Minibinder substitutions against dephospho-CoA kinase

The starting design is a 70-residue helical minibinder that lies across a largely helical face of dephospho-CoA kinase. Every structure and outcome here reflects a computed view of the interface, with no laboratory measurement behind it.

Target sequence: MPFPPRLVALCGNPTSGKTEAARILAEFGYELVDDGRPLRQIAIEYLGLTRDQVYTQEGKLEFVELNGRRIQVREILGELGNAFEEKFGGDIIPLMSSRLLDPAKRYVFGSVRRKQGLFWRKQGARVLEIVNPLAGPSAFEFDSFDRSAVHSVIINNGLARHLPVEEARADLRAKLVRALAL

Starting binder sequence: MSKKEKLIKELGFKDELELDIFIAMFKFLSRNSSEGDDLFREIRERFDRLNPNGPFGFSFDDLFDRLDRY

Structure prediction before any mutation:
């Protein structure tokens, strides 16, 4: 695999710092891709959910009325994902996203879940797990990911070490630069 | 009996939520792919391979034709 890699996939628990890692990679020319976009797009356009409901932690905890049932947004997304994977295969979601990639561009996939890391690894992505000691695991299957896909673990521990926010970010940046030979 | 209730029984869906998810999936495919598209063909082939008895005896094309009209 050549370095720096053209494709980077980020996984890790909620609040691990994946979003900040993706922003750092954008400074090196990576475009952020939501590999779950088909799922969220369907939820918004055809099931009546709002963008905030499907993209934010607070929104995903909201309840909506769907066909006379009161159901949590996170559960709708999980059932939609399960239906896709059951009928079309475990890598269907990233498969639908992959057709939009420009081979001349660099991409970062900011929060790969389930078996998606294995799919992107086969496409040549370097798969990084971001670990923050202050972030615990999620009880929700929607947030799960397959650790067997991970190439390297980045310990995002600046805040746990009581560094100021700016220094914690610089620490994360340095670790990403070393891991990806940026 | 409503059209949706009829489809649920005829096609063997568990409930209206499952039917609505499938309608949404097929509308998404219809809007974002053409039938000659490599992605559309891959999705059809995967469905038929992974569901050889079909949900309720229907192929991808049978379901797509019935549900695309919603």
């Amino acid at each position: 695999m050549p370095f720096p890699p053209r494709l980077v996939a980020l996984c890790g628990n909620p609040t691990s710092g994946k979003t900040e890692a993706a922003r750092i990679l954008a400074e090196f020319g990576y475009e952020l891709v939501d590999d779950g976009r088909p799922l969220r797009q369907i939820a918004i356009e055809y099931l009546g959910l709002t963008r905030d409901q499907v993209y934010t932690q607070e929104g995903k905890l909201e309840f909506v009325e769907l066909n006379g049932r009161r159901i949590q947004v996170r559960e709708i997304l999980g059932e939609l994902g399960n239906a896709f994977e059951e009928k079309f295969g475990g890598d269907i979601i990233p498969l639908m996203s992959s057709r939009l990639l420009d081979p001349a561009k660099r991409y970062v996939f900011g929060s790969v879940r389930r078996k998606q890391g294995l799919f992107w690894r086969k496409q040549g992505a370097r798969v990084l797990e971001i670990v923050n000691p202050l972030a615990g695991p999620s009880a929700f299957e929607f947030d799960s990911f397959d650790r067997s896909a991970v190439h390297s673990v980045i310990i995002n521990n600046g805040l746990a070490r009581h560094l100021p926010v700016e220094e914690a970010r610089a620490d994360l940046r340095a670790k990403l630069v070393r891991a990806l030979a940026l | 009996m409503s059209k949706k209730e009829k489809l649920i029984k005829e096609l063997g869906f568990k409930d209206e939520l499952e039917l609505d998810i499938f309608i949404a999936m097929f509308k998404f495919l219809s809007r974002n792919s053409s039938e000659g598209d490599d992605l559309f063909r891959e999705i059809r082939e995967r469905f038929d391979r992974l569901n050889p008895n079909g949900p309720f005896g229907f192929s991808f094309d049978d379901l797509f034709d019935r549900l695309d009209r919603y």

The binder's second helix runs from L17, beside the target's L66 and R69, through I21 and M25, on the target's 79–88 stretch, to F28, against the target's P38, Q41, I42 and Y46. Its third helix places L39 and I43 on a surface formed by the target's F88, I92, L95 and M96. Binder residues D15, R31, D37 and R46 form salt bridges with target residues R69, E45, R99 and D91, respectively.

Each trial applies one or more substitutions to the best design so far, called the reference. Substitutions always refer to the binder.

With the starting design as the baseline, F22→W leaves predicted affinity about the same. Either ring, on the second helix, lies against the target's K87, so the larger indole finds no new partner. The salt bridge from binder R31 to target E45 disappears without evident cost. The reference keeps F22.

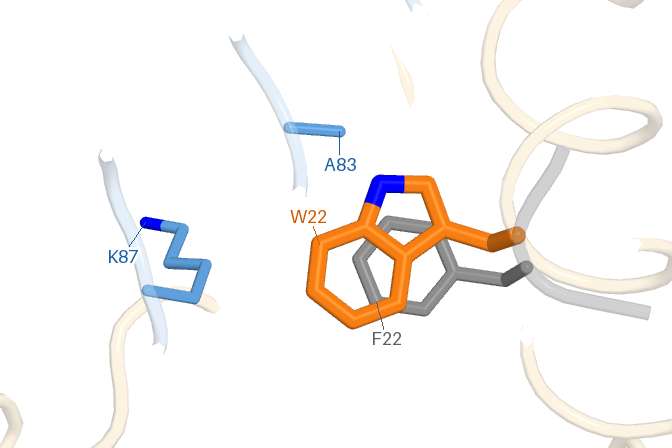
F22→W near the target's A83 and K87, with the old side chain in gray, the new one in orange and target residues in blue. The close-ups each come from a single predicted structure, whose polar contacts are dashed; the text counts only contacts that most of the models share.

F28→W is predicted to strengthen binding. Further along the second helix, tryptophan keeps the contact with the target's I42 and trades P38, Q41 and Y46 for M96. The binder's I21, F22 and M25 also gain contacts with the target's F84, F88 and M96, respectively. The larger ring may bridge these hydrophobic surfaces and seat the whole helix better. This variant becomes the reference.

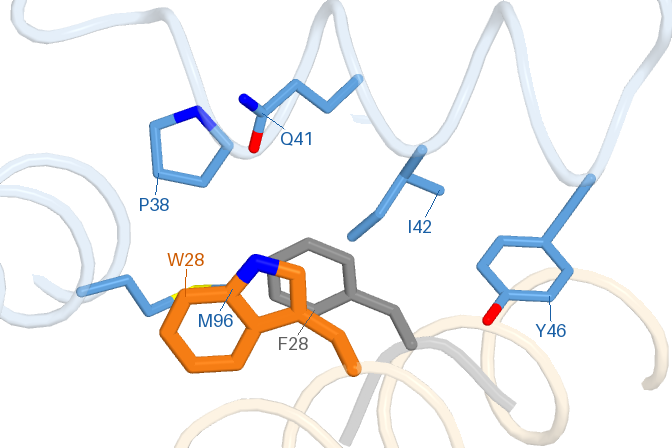
F28→W among the target's P38, Q41, I42, Y46 and M96.

With L50→I included, the binder is expected to track the reference closely. On the third helix, leucine touches the target's F88, and isoleucine, similar in size and hydrophobicity, touches both F88 and K87. Elsewhere, binder N32 loses a backbone hydrogen bond with target R99. L50 stays.

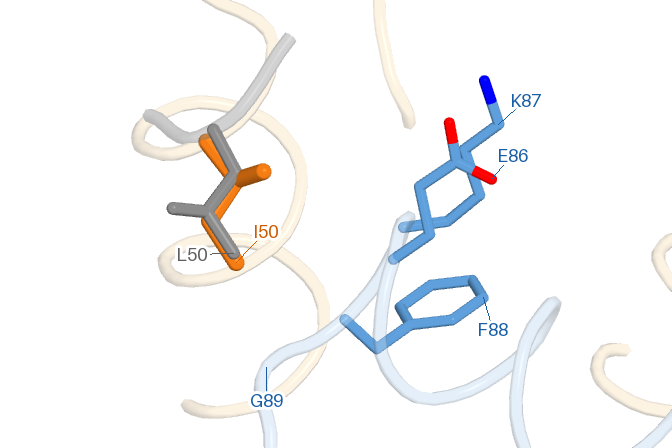
L50→I beside the target's E86, K87, F88 and G89.

As a variant of the reference, W28→F/F47→W is a weaker binder in the model. The restored phenylalanine at 28 contacts the target's P38, Q41 and I42 but misses M96, as the binder's M25 now does too. Position 47, on the third helix, meets the target's K87 and F88 with either ring. Given the earlier gain from W28, its removal is the likelier cause, although this pair cannot separate the effects. Neither substitution is kept.

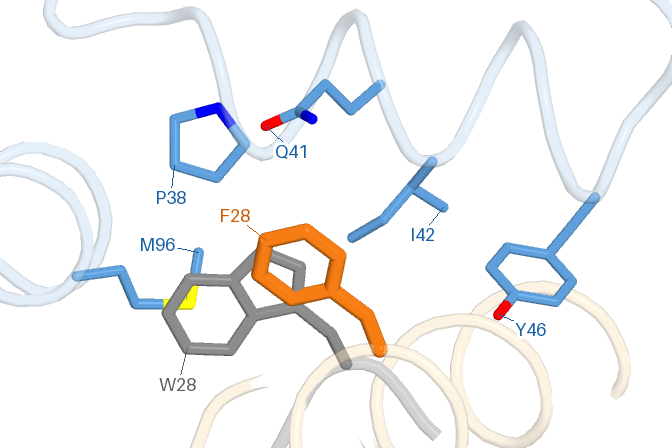
W28→F with the target's P38, Q41, I42, Y46 and M96.

Against the reference, N32→Q keeps predicted affinity near baseline. At this second-helix position, asparagine has the backbone hydrogen bond with the target's R99, while the longer glutamine only grazes R99 and L100. That bond appears dispensable, though small packing gains and losses elsewhere could mask its value. N32 is retained.

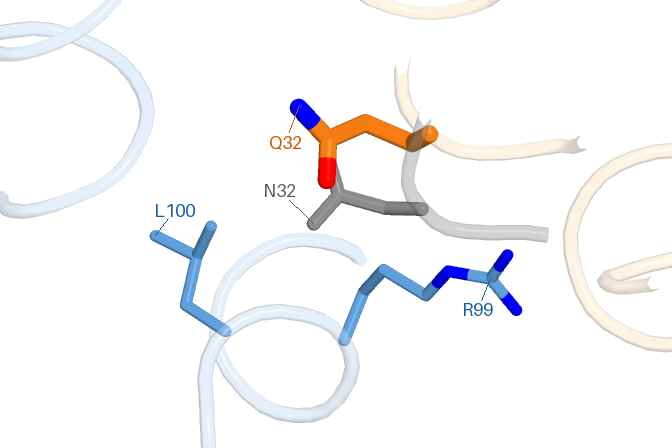
N32→Q next to the target's R99 and L100.

L17→M/I21→L is predicted to leave binding essentially unchanged. Early in the second helix, L17 touches the target's E79 in the reference, whereas methionine rests on L66. Leucine at 21 covers the same target residues as isoleucine: L80, A83 and F84. Both substitutions preserve a nonpolar side chain of similar bulk, which probably explains the tolerance. The reference stands.

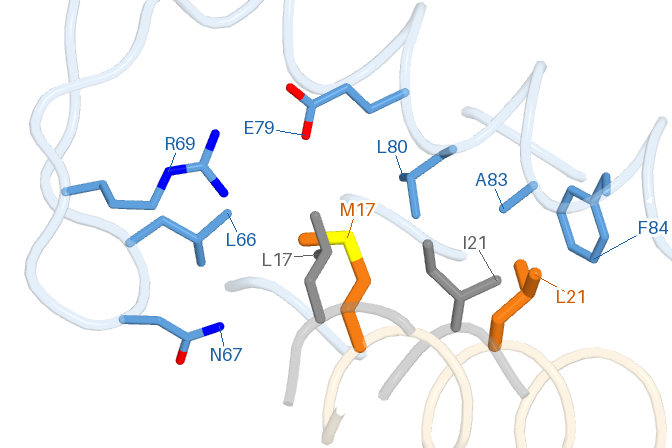
I21→L and L17→M with the target's L66, R69, E79, L80, A83 and F84.

Carrying I21→M/F22→Y/R31→L, the binder should perform much like the reference, according to the prediction. Methionine at 21 keeps the target's L80 and A83 and exchanges F84 for E79. Tyrosine at 22 lies on the target's K87 and F88, as phenylalanine does. Leucine at 31 gives up the salt bridge with target E45 and only brushes Y46, again suggesting that this charge pair is not essential. None is carried forward.

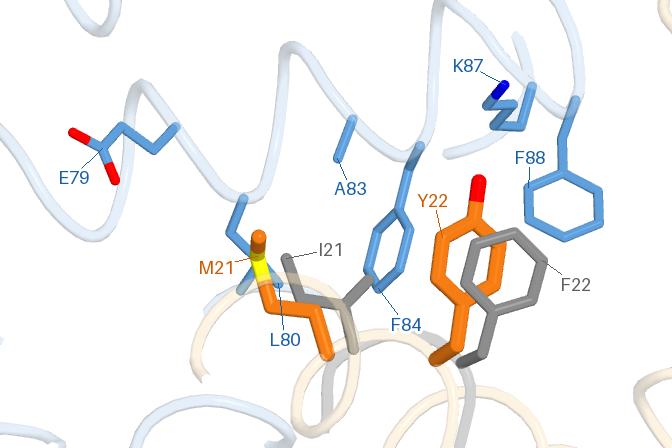
I21→M and F22→Y with the target's E79, L80, A83, F84, K87 and F88.

L39→M yields a binder computed to be about as effective as the reference. Both side chains reach from the third helix to the target's L95 and R99, whose long aliphatic stem can accommodate a nonpolar neighbor. A salt bridge appears between binder K14 and target E86, with no clear benefit. L39 remains.

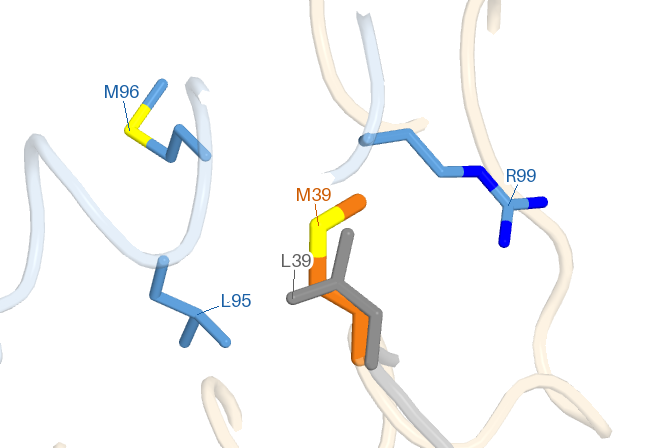
L39→M facing the target's L95, M96 and R99.

Relative to the reference, D37→Y/L39→I/E42→D sharply lowers predicted affinity. The variant cannot be placed reliably on the target, so its contacts are unknown. In the reference, the binder's loop residue D37 pairs with target R99, L39 rests on target L95 and R99, and E42 skims L95. Tyrosine removes a complementary charge, while isoleucine and aspartate generally favor helices less than the residues they replace. Any of these could contribute, and the set is discarded.

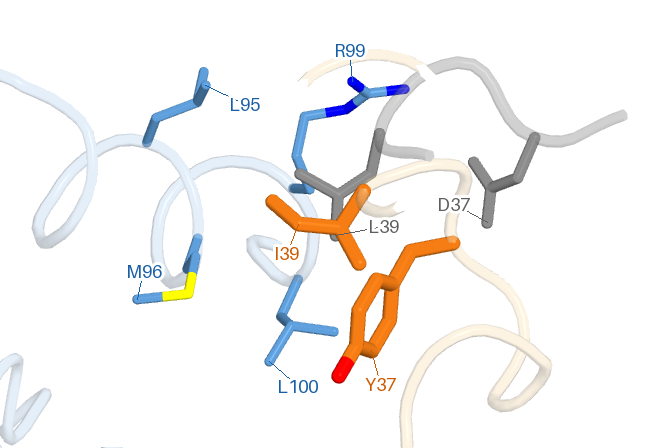
L39→I and D37→Y near the target's L95, M96, R99 and L100.

M25→F/S33→T/L39→Y is predicted to make little difference to binding. Phenylalanine at 25 occupies methionine's site on the target's F84, F88 and M96. Loop position 33 stays at the fringe of target R99, and tyrosine at 39 keeps leucine's contacts with target L95 and R99. There seems to be room for aromatic rings at 25 and 39, though these reach no new partners. The reference is unchanged.

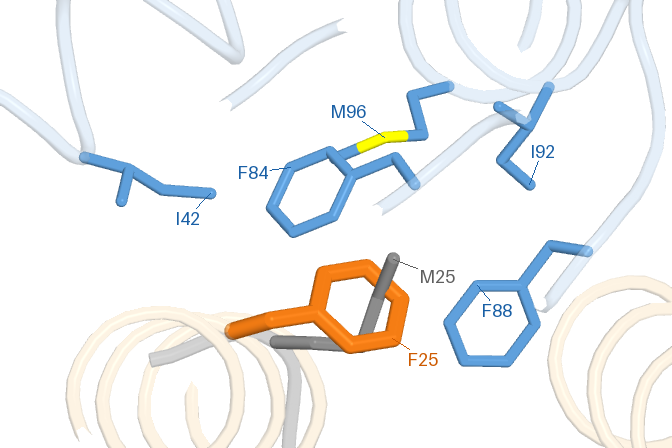
M25→F among the target's I42, F84, F88, I92 and M96.

With I21→Y/M25→F, the binder is expected to outbind the reference by a wide margin. Where isoleucine touches the target's L80, A83 and F84, tyrosine lies against L47, I76, E79 and L80 and hydrogen bonds to E79. F25 keeps the target's F84, F88 and M96, while binder F22 picks up target A83 and F84.

Tyrosine suits a site that offers nonpolar walls for its ring and a carboxylate for its hydroxyl. Since F25 brought no gain in the previous combination, Y21 is the more plausible driver, but it is not tested alone and the rings may cooperate. Both enter the reference.

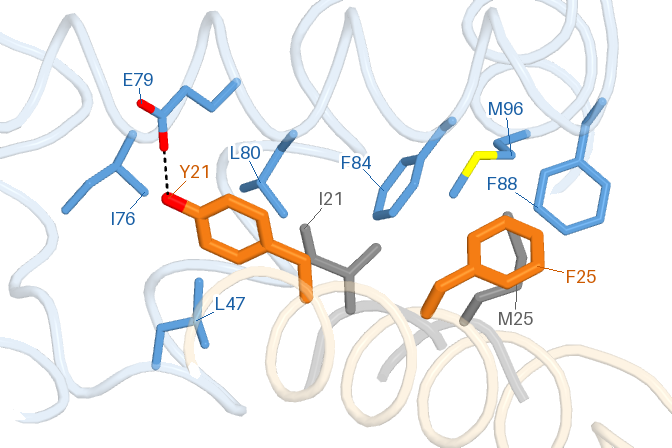
I21→Y and M25→F with the target's L47, I76, E79, L80, F84, F88 and M96.

Tried alone, F47→W gives a binder modelled as comparable to the reference. Tryptophan meets the target's K87 and F88 just as phenylalanine does. This supports the inference that the earlier W28→F/F47→W loss arose at position 28, although the background now differs. F47 is kept.

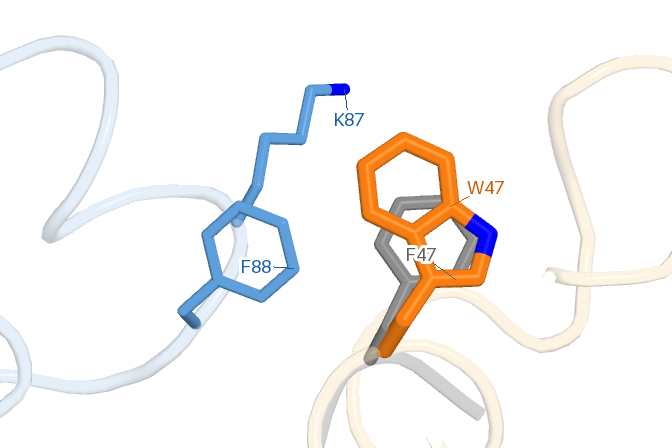
F47→W against the target's K87 and F88.

Compared with the reference, L17→E greatly reduces predicted affinity. Leucine here lies on the target's L66 and R69, and the glutamate variant has no dependable pose. A salt bridge to R69 might seem possible, but the result suggests that nonpolar packing matters more, consistent with the earlier tolerance of methionine. The target's nearby E79 could also repel the new charge. L17 stays.

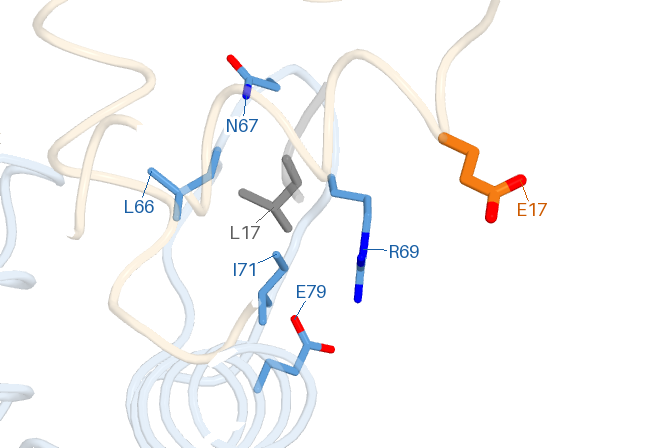
L17→E, with the variant laid onto the earlier design's pose, near the target's L66, N67, R69, I71 and E79.

L39→F/R46→A/L50→K, all on the third helix, is predicted to improve binding. Phenylalanine at 39 adds the target's M96 to L95 and R99. Lysine at 50 leaves the target's F88 for E86 and K87, bringing a positive charge near an acid. Alanine at 46 makes only glancing contact, surrendering arginine's packing on target F88 and L95, its hydrogen bond to the F88 backbone and its salt bridge with D91. Elsewhere, binder I43 gains target L95, and binder K14 pairs with target E86.

Closer hydrophobic packing may outweigh the lost polar bonds, but no single substitution can be credited, particularly as methionine and tyrosine at 39 showed no advantage. All three join the reference.

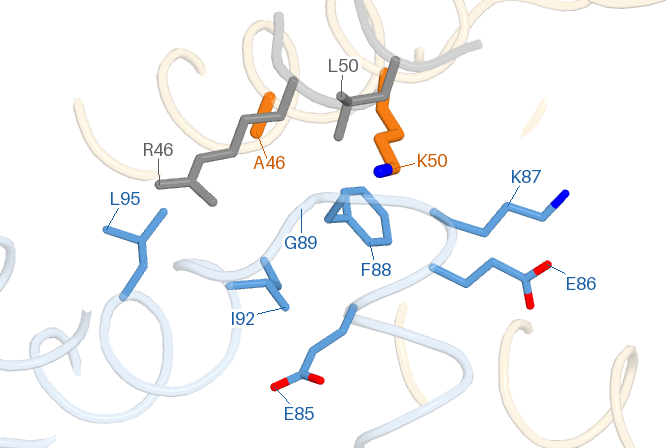
L50→K and R46→A along the target's E85, E86, K87, F88, G89, I92 and L95.

With K14→N in place, predicted binding stays close to that of the reference. Lysine in this loop forms the salt bridge with the target's E86, whereas the shorter, neutral asparagine makes no lasting contact. The bridge probably adds little, as is common for charge pairs at an interface's edge. K14 is retained.

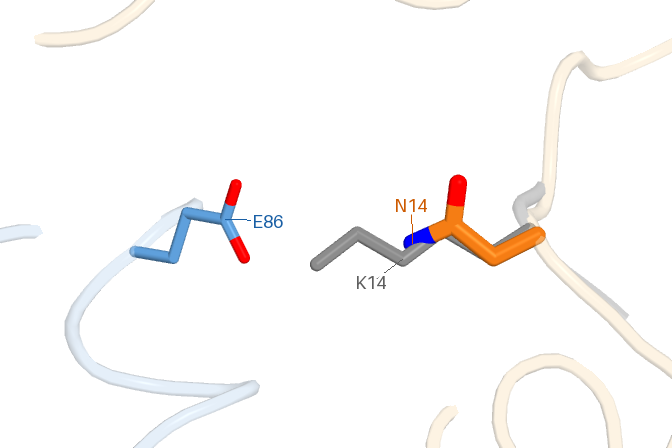
K14→N and the target's E86.

I43→A/F60→S makes a far weaker binder than the reference in the model. I43, on the third helix, rests on the target's F88 and L95, and F60 reaches F88 from the fourth. Alanine only skims that surface, and serine has no stable contact with the target. The pair strips nonpolar cover from F88 and may also loosen the binder's own core, though the individual contributions are unresolved. Neither is adopted.

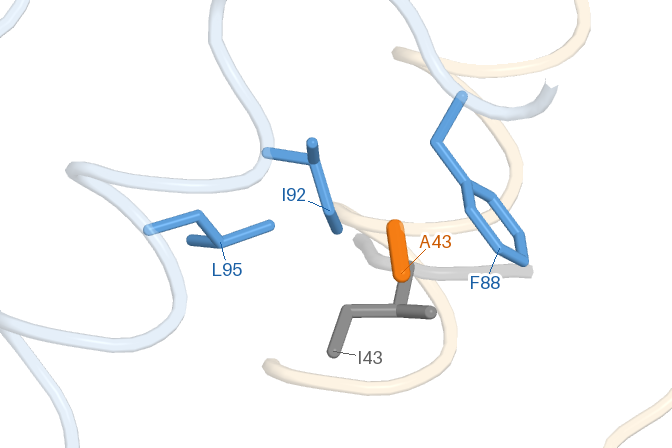
I43→A near the target's F88, I92 and L95.

The best design overall carries I21→Y/M25→F/F28→W/L39→F/R46→A/L50→K. Its interface is modelled with confidence, and its predicted binding is far stronger than that of the starting design.

Final binder sequence: MSKKEKLIKELGFKDELELDYFIAFFKWLSRNSSEGDDFFREIREAFDRKNPNGPFGFSFDDLFDRLDRY

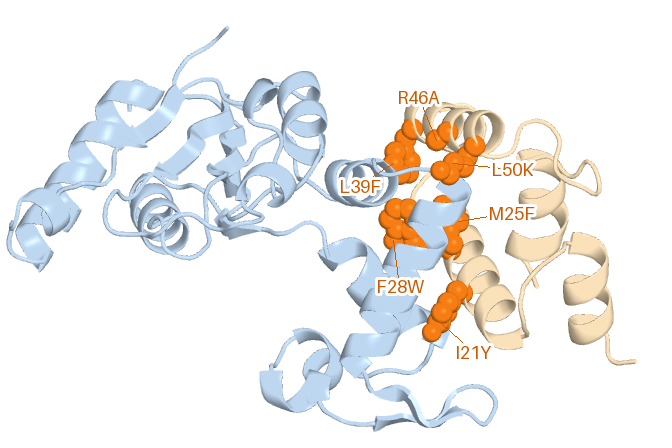
The whole final complex, with the target in pale blue, the binder in pale orange and side chains that differ from the start as orange spheres.

For this target, the predictions favor an aromatic face on the binder's second helix. Tryptophan at 28 has the most direct support; in the final model it spans the target's P38, Q41, I42, M96 and L100 and hydrogen bonds to Q41. Tyrosine at 21, set among the target's L47, I76 and L80 and bonded to E79, is favored together with phenylalanine at 25 over the target's F84, F88 and M96.

Around that face, the predictions favor a nonpolar residue at binder position 17, bulky hydrophobic side chains at 43 and 60 against the target's F88, and the combination of F39, A46 and K50. Larger rings at binder positions 22 and 47 offer no predicted gain, and the salt bridges from binder K14 and R31 appear optional. The changes to avoid are an acid at 17, a return to phenylalanine at 28, shrinking 43 and 60 together, and D37→Y/L39→I/E42→D, which disturbs the region facing the target's L95 and R99.